# Interface mutations in a nanobody designed against Coxiella burnetii Mip

The starting design is a 116-residue nanobody that sits with all three of its CDR loops against the FKBP-type domain of Mip, a peptidyl-prolyl cis-trans isomerase from Coxiella burnetii. All structures and changes in binding described here are predictions, not measurements.

Target: NDEVTVNYEGRLINGTVFDSSYKRGQPATFPLKSVIKGWQEALTRMKPGAIWEIYVPPQLAYGEQGAPGVIGPNEALIFKVNLISVKKK

Starting design: QLQLVESGGGLVQAGGSMRLSCAASGSILNTLLGWHRQAPGKQRELVAAIAFDVINYDDSVKGRFTISRDNTKNTVYLQMNSLKVEDTAVYYCARRRLPGDEGPYWGQGTQVTVSS

Computed backbone of the complex, before any changes:
Amino acid sequence: NDEVTVNYEGRLINGTVFDSSYKRGQPATFPLKSVIKGWQEALTRMKPGAIWEIYVPPQLAYGEQGAPGVIGPNEALIFKVNLISVKKK
Amino acid sequence: QLQLVESGGGLVQAGGSMRLSCAASGSILNTLLGWHRQAPGKQRELVAAIAFDVINYDDSVKGRFTISRDNTKNTVYLQMNSLKVEDTAVYYCARRRLPGDEGPYWGQGTQVTVSS
């Protein structure tokens, strides 16, 4: 039931930014178990304060279905993730 | 469980306009929101999507339809102008959270019928 607070930016391989906490002007908080598997794997290995750039293969993201309108089928994704804090629950 | 309720559908003459609304029971921040439609005998197809500041439209509706949202009301809209008979379909609102892995969640749909 851990929650993570992060700053992040998500890009397609072609460089298109599809999401950014920086452009919204504030960090985002997510339940760890509700994010894509690639994020779960990375965040469990990160320490607060860390900034990682992670490449997430489609199998650990949105797979064959993608997220229609933004993320196509079988898209690998690139995220820059700054883990700010973890709230253990 | 997240609920999506579409409204605004109905009968309209070709060339007319209609605005669909989709009210979400929870926050739409950090979400991908979309409108899809399903004509009789066809598969459901994407019409328009909005995620943060990225907006995409199906080619068949570009210049005629506009997707928008009101984060304070947790509502996404589809303004449909210059309607054509081929726009006749059930229109569904969809929501999923990015970078979340749950969803998408679908509304029940609202019928849009365009008469000649």

Residues are numbered sequentially along each chain, not by an antibody scheme. The binder's CDR3 places Pro99 among target Tyr8, Phe30, Trp39 and Phe79, while its CDR2 reaches from target Phe18 and Lys23 to Gly69. CDR1 meets target Arg24, Ala67 and Val70. Each variant is made from, and compared with, the best design so far, called the reference.

## 1. Position 52

The predicted affinity conferred by asparagine in place of Phe52 roughly equals that of the reference. The phenyl ring rests on target Lys23, whereas the amide hydrogen-bonds to target Asp19 and lies against Arg24. Binder Asp53 gains a hydrogen bond to the target's Ser20 backbone but also nears the like-charged Asp19, so gains and costs may cancel.

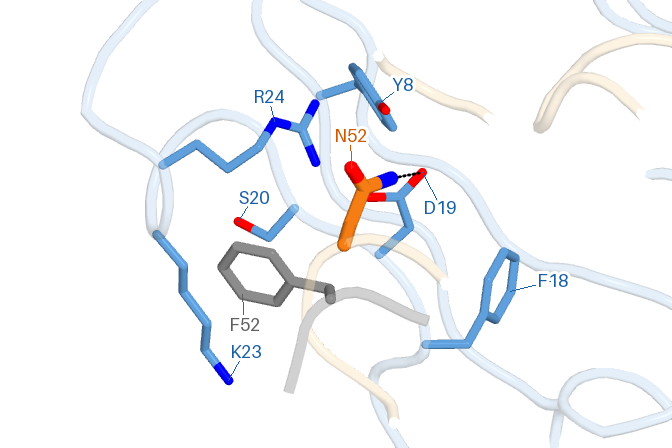
Asparagine (orange) in place of Phe52 (gray), with target residues including Asp19, Lys23 and Arg24 in blue. Here and below, any dashes link polar atoms that lie close in one sampled model; the description keeps to bonds found in a majority of the models.

## 2. Position 97

Proline in place of Arg97 is expected to leave binding about as it is. This CDR3 arginine only grazes target Phe30 and Tyr62, and proline only grazes Tyr62, which suggests that the side chain contributes little.

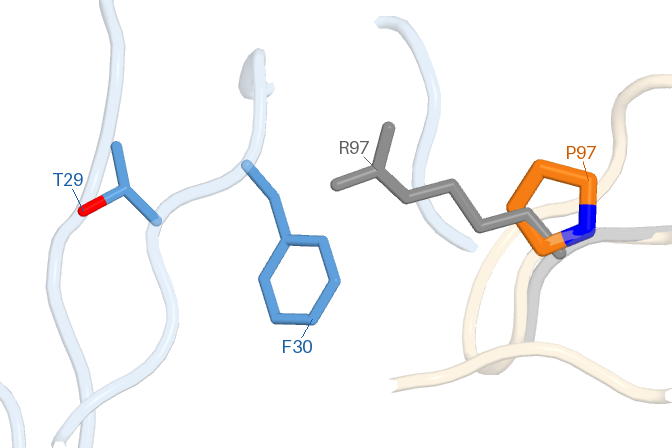
Proline in place of Arg97, near target Thr29 and Phe30.

## 3. Position 52

Against the target, the form with methionine in place of Phe52 is predicted to perform on a par with the reference. The flexible side chain keeps the contact with target Lys23 and adds Asp19, without evident benefit.

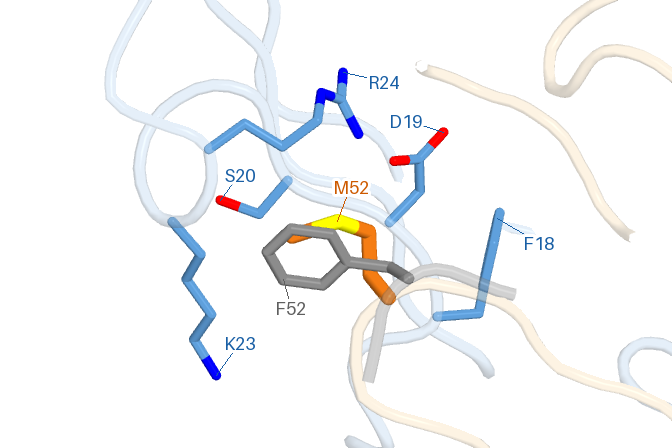
Methionine in place of Phe52, beside target Asp19 and Lys23.

## 4. Positions 30 and 52

With tryptophan in place of Asn30 and glutamine in place of Phe52, binding is expected to decrease. In the reference, Asn30 of CDR1 hydrogen-bonds to target Arg24 and Phe52 lies on target Lys23. The variant cannot be placed reliably on the target, so its contacts are unknown, and neither mutation can be blamed alone.

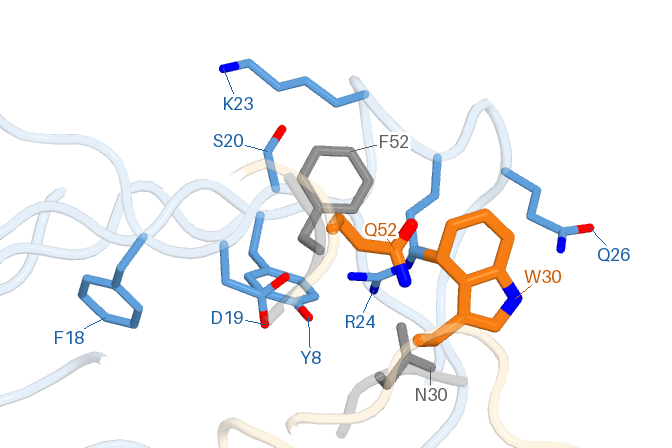
Tryptophan in place of Asn30 and glutamine in place of Phe52, with target Asp19, Lys23 and Arg24.

## 5. Positions 30 and 101

As a result of serine in place of Asn30 and glutamate in place of Asp101, predicted affinity is essentially neither gained nor lost. Serine preserves the hydrogen bond to target Arg24 and also packs against it. In CDR3, Glu101 loses the backbone hydrogen bond to target Ser34 and only brushes that residue. The starting design remains the reference.

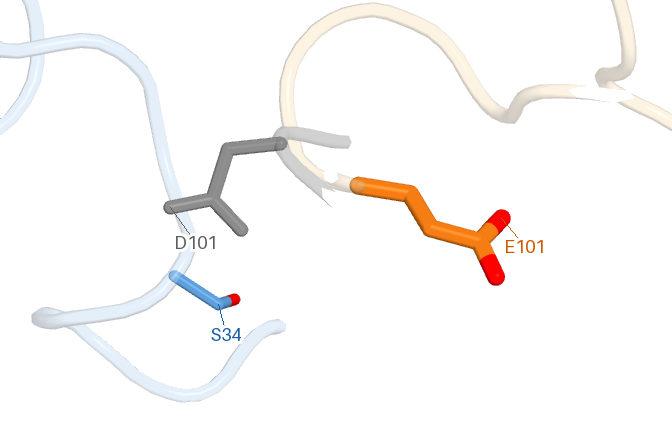
Glutamate in place of Asp101 near target Ser34, with the old binder superimposed on the new pose.

## 6. Position 100

The computed affinity conferred by leucine in place of Gly100 far exceeds that of the reference. Glycine offers only a backbone hydrogen bond to target Tyr62. Leucine keeps it and lays its side chain against target Phe30, Ser34 and Val35, while binder Glu102 gains a hydrogen bond to that serine. Burial of this largely nonpolar patch probably explains the gain, and Leu100 is carried forward.

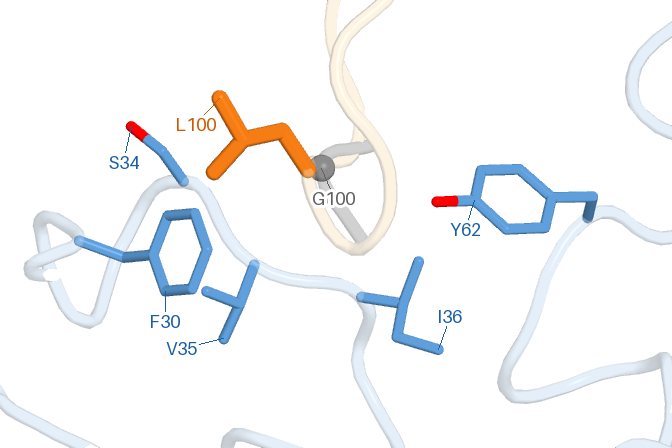
Leucine in place of Gly100, with target Phe30, Ser34, Val35 and Tyr62.

## 7. Position 99

Methionine in place of Pro99 is expected to weaken binding greatly. It occupies the same aromatic pocket and keeps the backbone hydrogen bond with target Ile36. However, binder residues 99 and 100 lose their backbone hydrogen bonds to target Tyr62, and binder Glu102 loses its bond to target Ser34. Proline's rigid ring may hold CDR3 in the shape these bonds require.

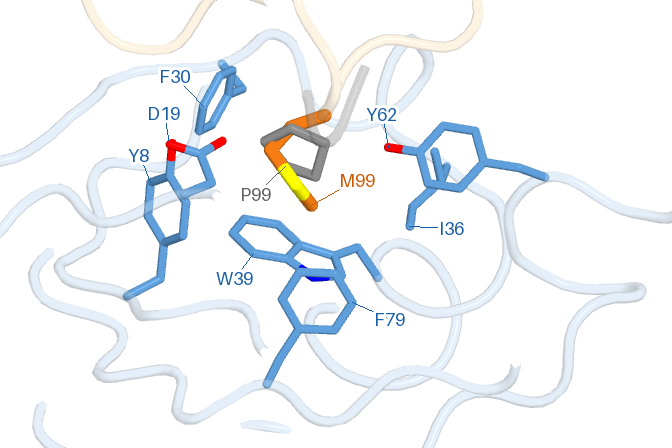
Methionine in place of Pro99, among target Tyr8, Phe30, Trp39, Tyr62 and Phe79.

## 8. Position 101

The form with phenylalanine in place of Asp101 is predicted to perform about as well as the reference. Both residues hydrogen-bond through the backbone to target Ser34 and touch Ile36. The ring also reaches target Tyr62, but brings no clear advantage, and Asp101 stays.

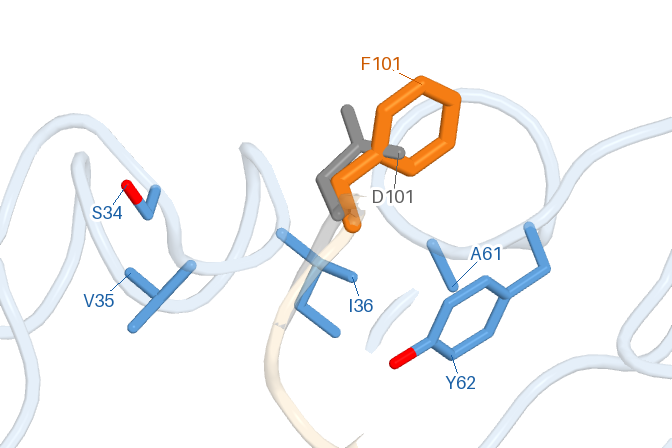
Phenylalanine in place of Asp101, with target Ser34, Ile36 and Tyr62.

## 9. Position 49

Once lysine stands in place of Ala49, binding is expected to fall sharply. The alanine, in CDR2, sits against target Gly69, and the variant yields no trustworthy arrangement of the complex. A long, charged side chain plausibly has no room so close to the target's backbone.

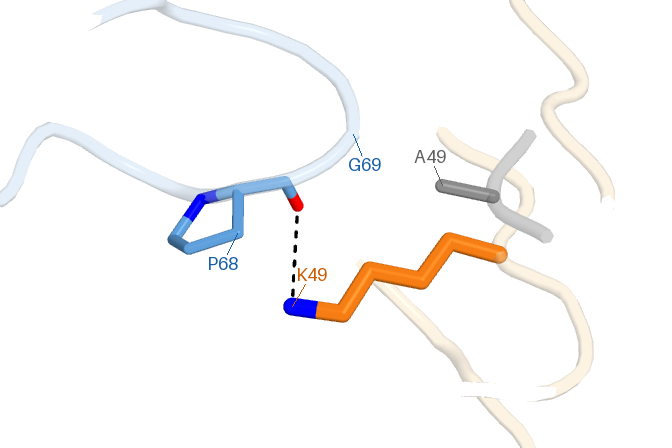
Lysine in place of Ala49, with target Pro68 and Gly69.

## 10. Position 52

As a result of leucine in place of Phe52, predicted affinity is gained. In the current reference, Phe52 lies across target Val17, Phe18, Asp19, Ser20 and Lys23, and leucine touches the same residues. The contacts alone do not explain the gain, although leucine may fit this surface more comfortably than a flat ring. This variant becomes the reference.

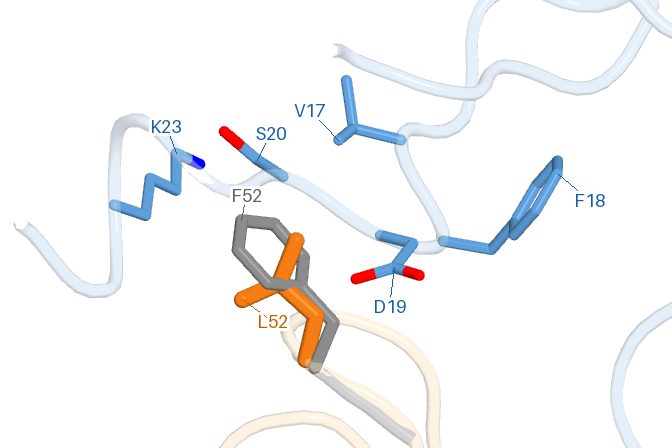
Leucine in place of Phe52, against target Val17 to Ser20 and Lys23.

## 11. Position 54

The modelled affinity with tryptophan in place of Val54 trails that of the reference by a wide margin. This CDR2 valine rests on target Phe18, whereas tryptophan lies on Val70. Binder Leu52 loses target Phe18 and Asp19, and binder Leu32 loses target Ala67, suggesting that the bulky indole pries its neighbours away.

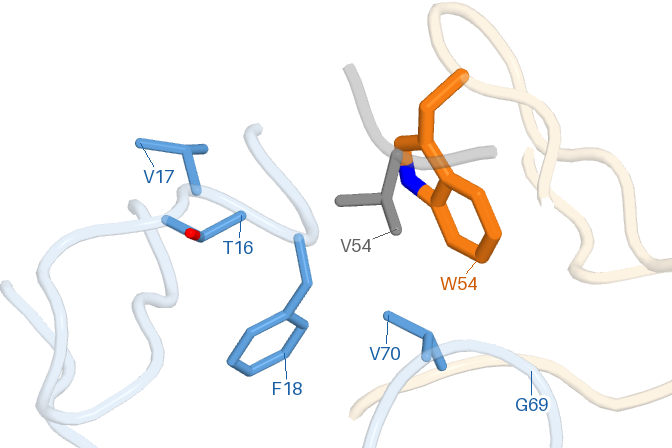
Tryptophan in place of Val54, with target Phe18 and Val70.

## 12. Position 56

Glutamine in place of Asn56 is expected to weaken binding. The asparagine, in CDR2, hydrogen-bonds to the backbone of target Gly69, while glutamine merely touches that residue. Its extra methylene probably carries the amide out of bonding position.

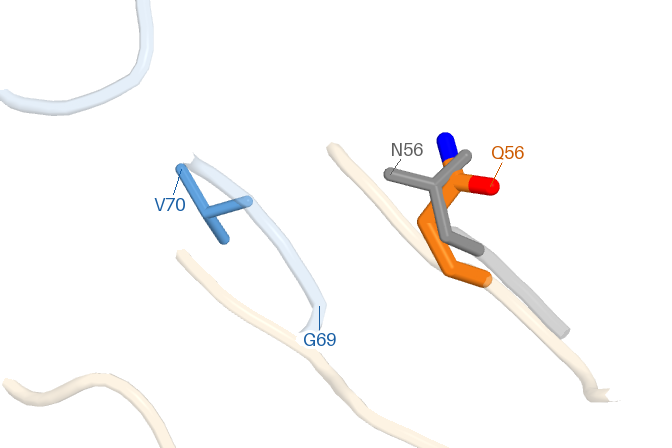
Glutamine in place of Asn56, beside target Gly69 and Val70.

## 13. Position 30

Against the target, the form with aspartate in place of Asn30 is predicted to perform on a par with the reference. Aspartate stays against target Arg24 but loses the hydrogen bond and, despite its complementary charge, forms no salt bridge. That hydrogen bond appears to matter little.

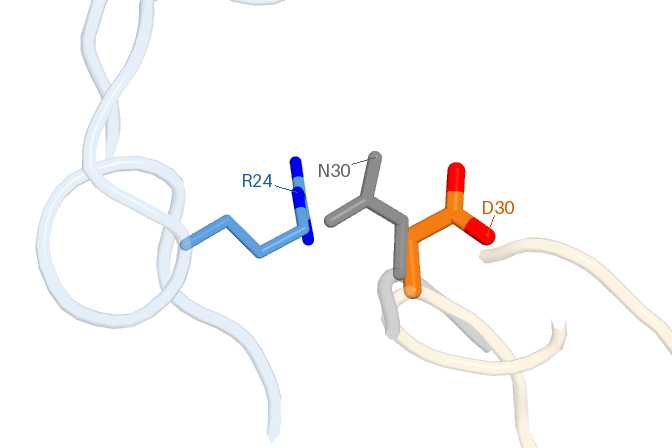
Aspartate in place of Asn30, next to target Arg24.

## 14. Positions 49 and 98

With serine in place of Ala49 and tyrosine in place of Leu98, binding is expected to decrease steeply. Serine still touches target Gly69. In CDR3, tyrosine keeps leucine's contacts with target Tyr8, Phe18 and Tyr62 and adds Asp19, Ala67 and Ile71. Meanwhile, binder Leu32 leaves target Ala67 and Val70, and binder Asn30 loses its hydrogen bond. The larger ring may displace CDR1, but the two mutations' effects cannot be separated.

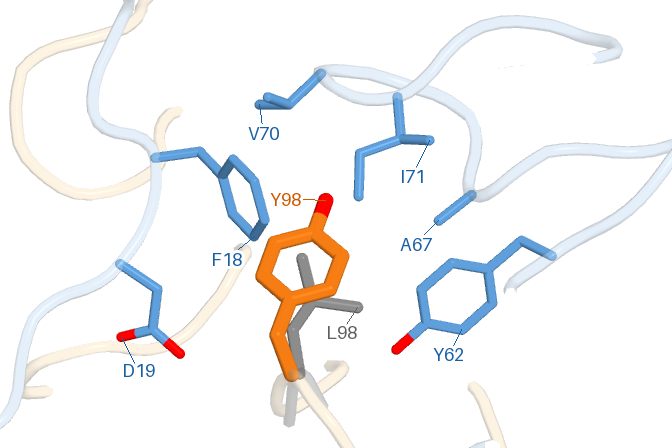
Tyrosine in place of Leu98, among target Phe18, Asp19, Tyr62, Ala67 and Ile71.

## 15. Position 52

As a result of valine in place of Leu52, predicted affinity is lost. Valine gives up leucine's contacts with target Val17 to Ser20 and Lys23 and touches Arg24 instead. Binder Leu98 also loses its backbone hydrogen bond to target Tyr8. The shorter, beta-branched side chain seems unable to cover the same surface.

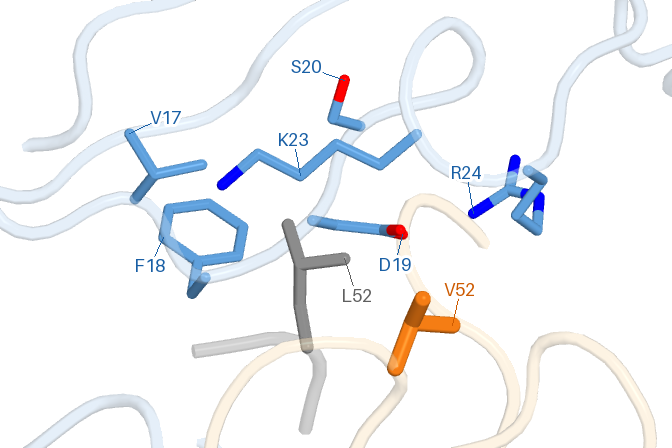
Valine in place of Leu52, with target Val17 to Ser20, Lys23 and Arg24.

## 16. Positions 31 and 32

The predicted affinity conferred by serine in place of Thr31 and valine in place of Leu32 exceeds that of the reference. Within CDR1, residue 31 has no lasting target contact in either form, and valine meets target Ala67 and Val70 as leucine does. Binder Arg96 gains contact with target Ala67, and binder Leu98 with target Asp19, but binder Asn30 leaves target Arg24 and Leu98 loses its bond to target Tyr8. These mixed changes do not clearly explain the gain or credit either mutation. Both are carried forward.

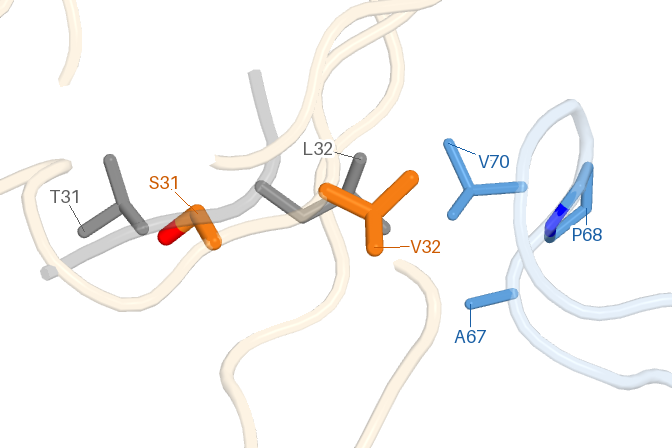
Serine in place of Thr31 and valine in place of Leu32, with target Ala67, Pro68 and Val70.

## 17. Position 56

Threonine in place of Asn56 is expected to leave binding much as it is. Threonine retains the hydrogen bond to the backbone of target Gly69 and packs against it, while binder Arg96 gains a hydrogen bond to target Gln65. Either short polar side chain seems to serve, and Asn56 stays.

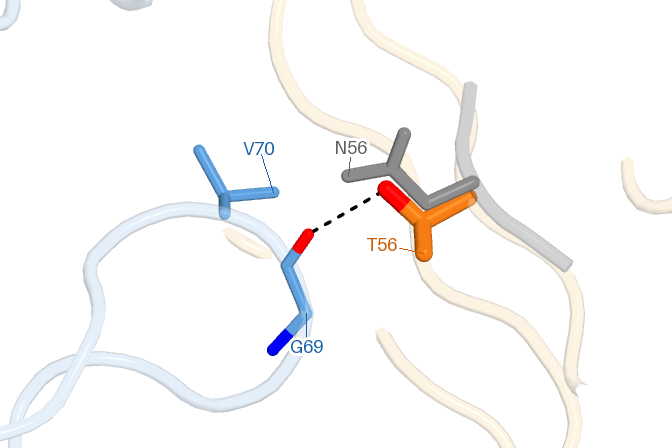
Threonine in place of Asn56, beside target Gly69 and Val70.

## 18. Positions 32 and 52

The form with threonine in place of Val32 and phenylalanine in place of Leu52 is predicted to perform worse than the reference. Threonine still meets target Ala67 and Val70, but brings a hydroxyl to a nonpolar patch. Phenylalanine keeps leucine's contacts and adds target Ser20, while binder Asp53 loses its salt bridge with target Lys23. Variant 10 suggests that phenylalanine contributes to the decline; threonine's share is unknown.

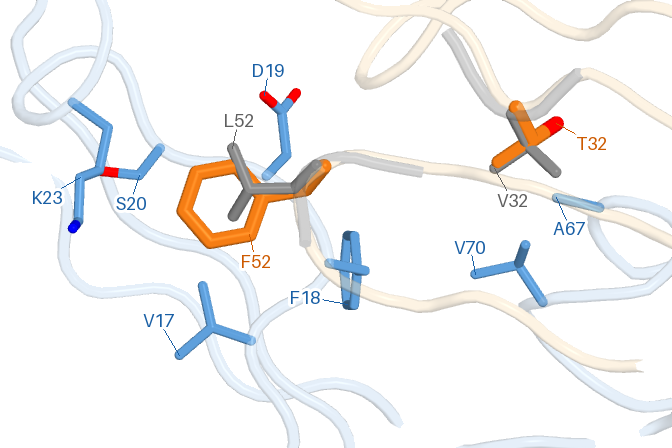
Threonine in place of Val32 and phenylalanine in place of Leu52, with target Phe18, Lys23, Ala67 and Val70.

## The best design and what the target favors

The best design is variant 16, which carries Ser31, Val32, Leu52 and Leu100. It is predicted to bind far better than the starting design, and its interface is modelled with confidence.

Final design: QLQLVESGGGLVQAGGSMRLSCAASGSILNSVLGWHRQAPGKQRELVAAIALDVINYDDSVKGRFTISRDNTKNTVYLQMNSLKVEDTAVYYCARRRLPLDEGPYWGQGTQVTVSS

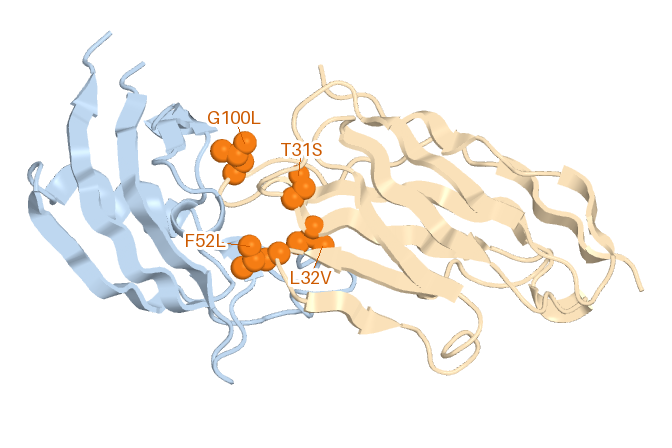
The final complex, with the target in pale blue, the binder in pale orange and the side chains that differ from the start as orange spheres.

The predictions favor a nonpolar CDR3 tip: Leu98 against target Phe18 and Tyr62, a rigid Pro99 in the aromatic pocket, and Leu100 covering target Phe30 and Val35. Backbone hydrogen bonds tie this loop to target Ser34, Ile36 and Tyr62. Around it, they favor leucine at binder position 52, a small alanine at 49, a compact valine at 54, and a short polar residue at 56 that can bond to target Gly69. Valine at binder position 32, paired with serine at 31, suits the target's Ala67 and Val70.

Binder positions 30, 97 and 101 accept some substitutions with little predicted effect. The predictions argue against methionine at 99, lysine at 49, tryptophan at 54, glutamine at 56 and valine at 52, and against pairing Ser49 with Tyr98, Trp30 with Gln52, or Thr32 with Phe52. Added bulk appears useful where it covers free nonpolar surface, and is best avoided where it costs neighbouring residues their packing or hydrogen bonds.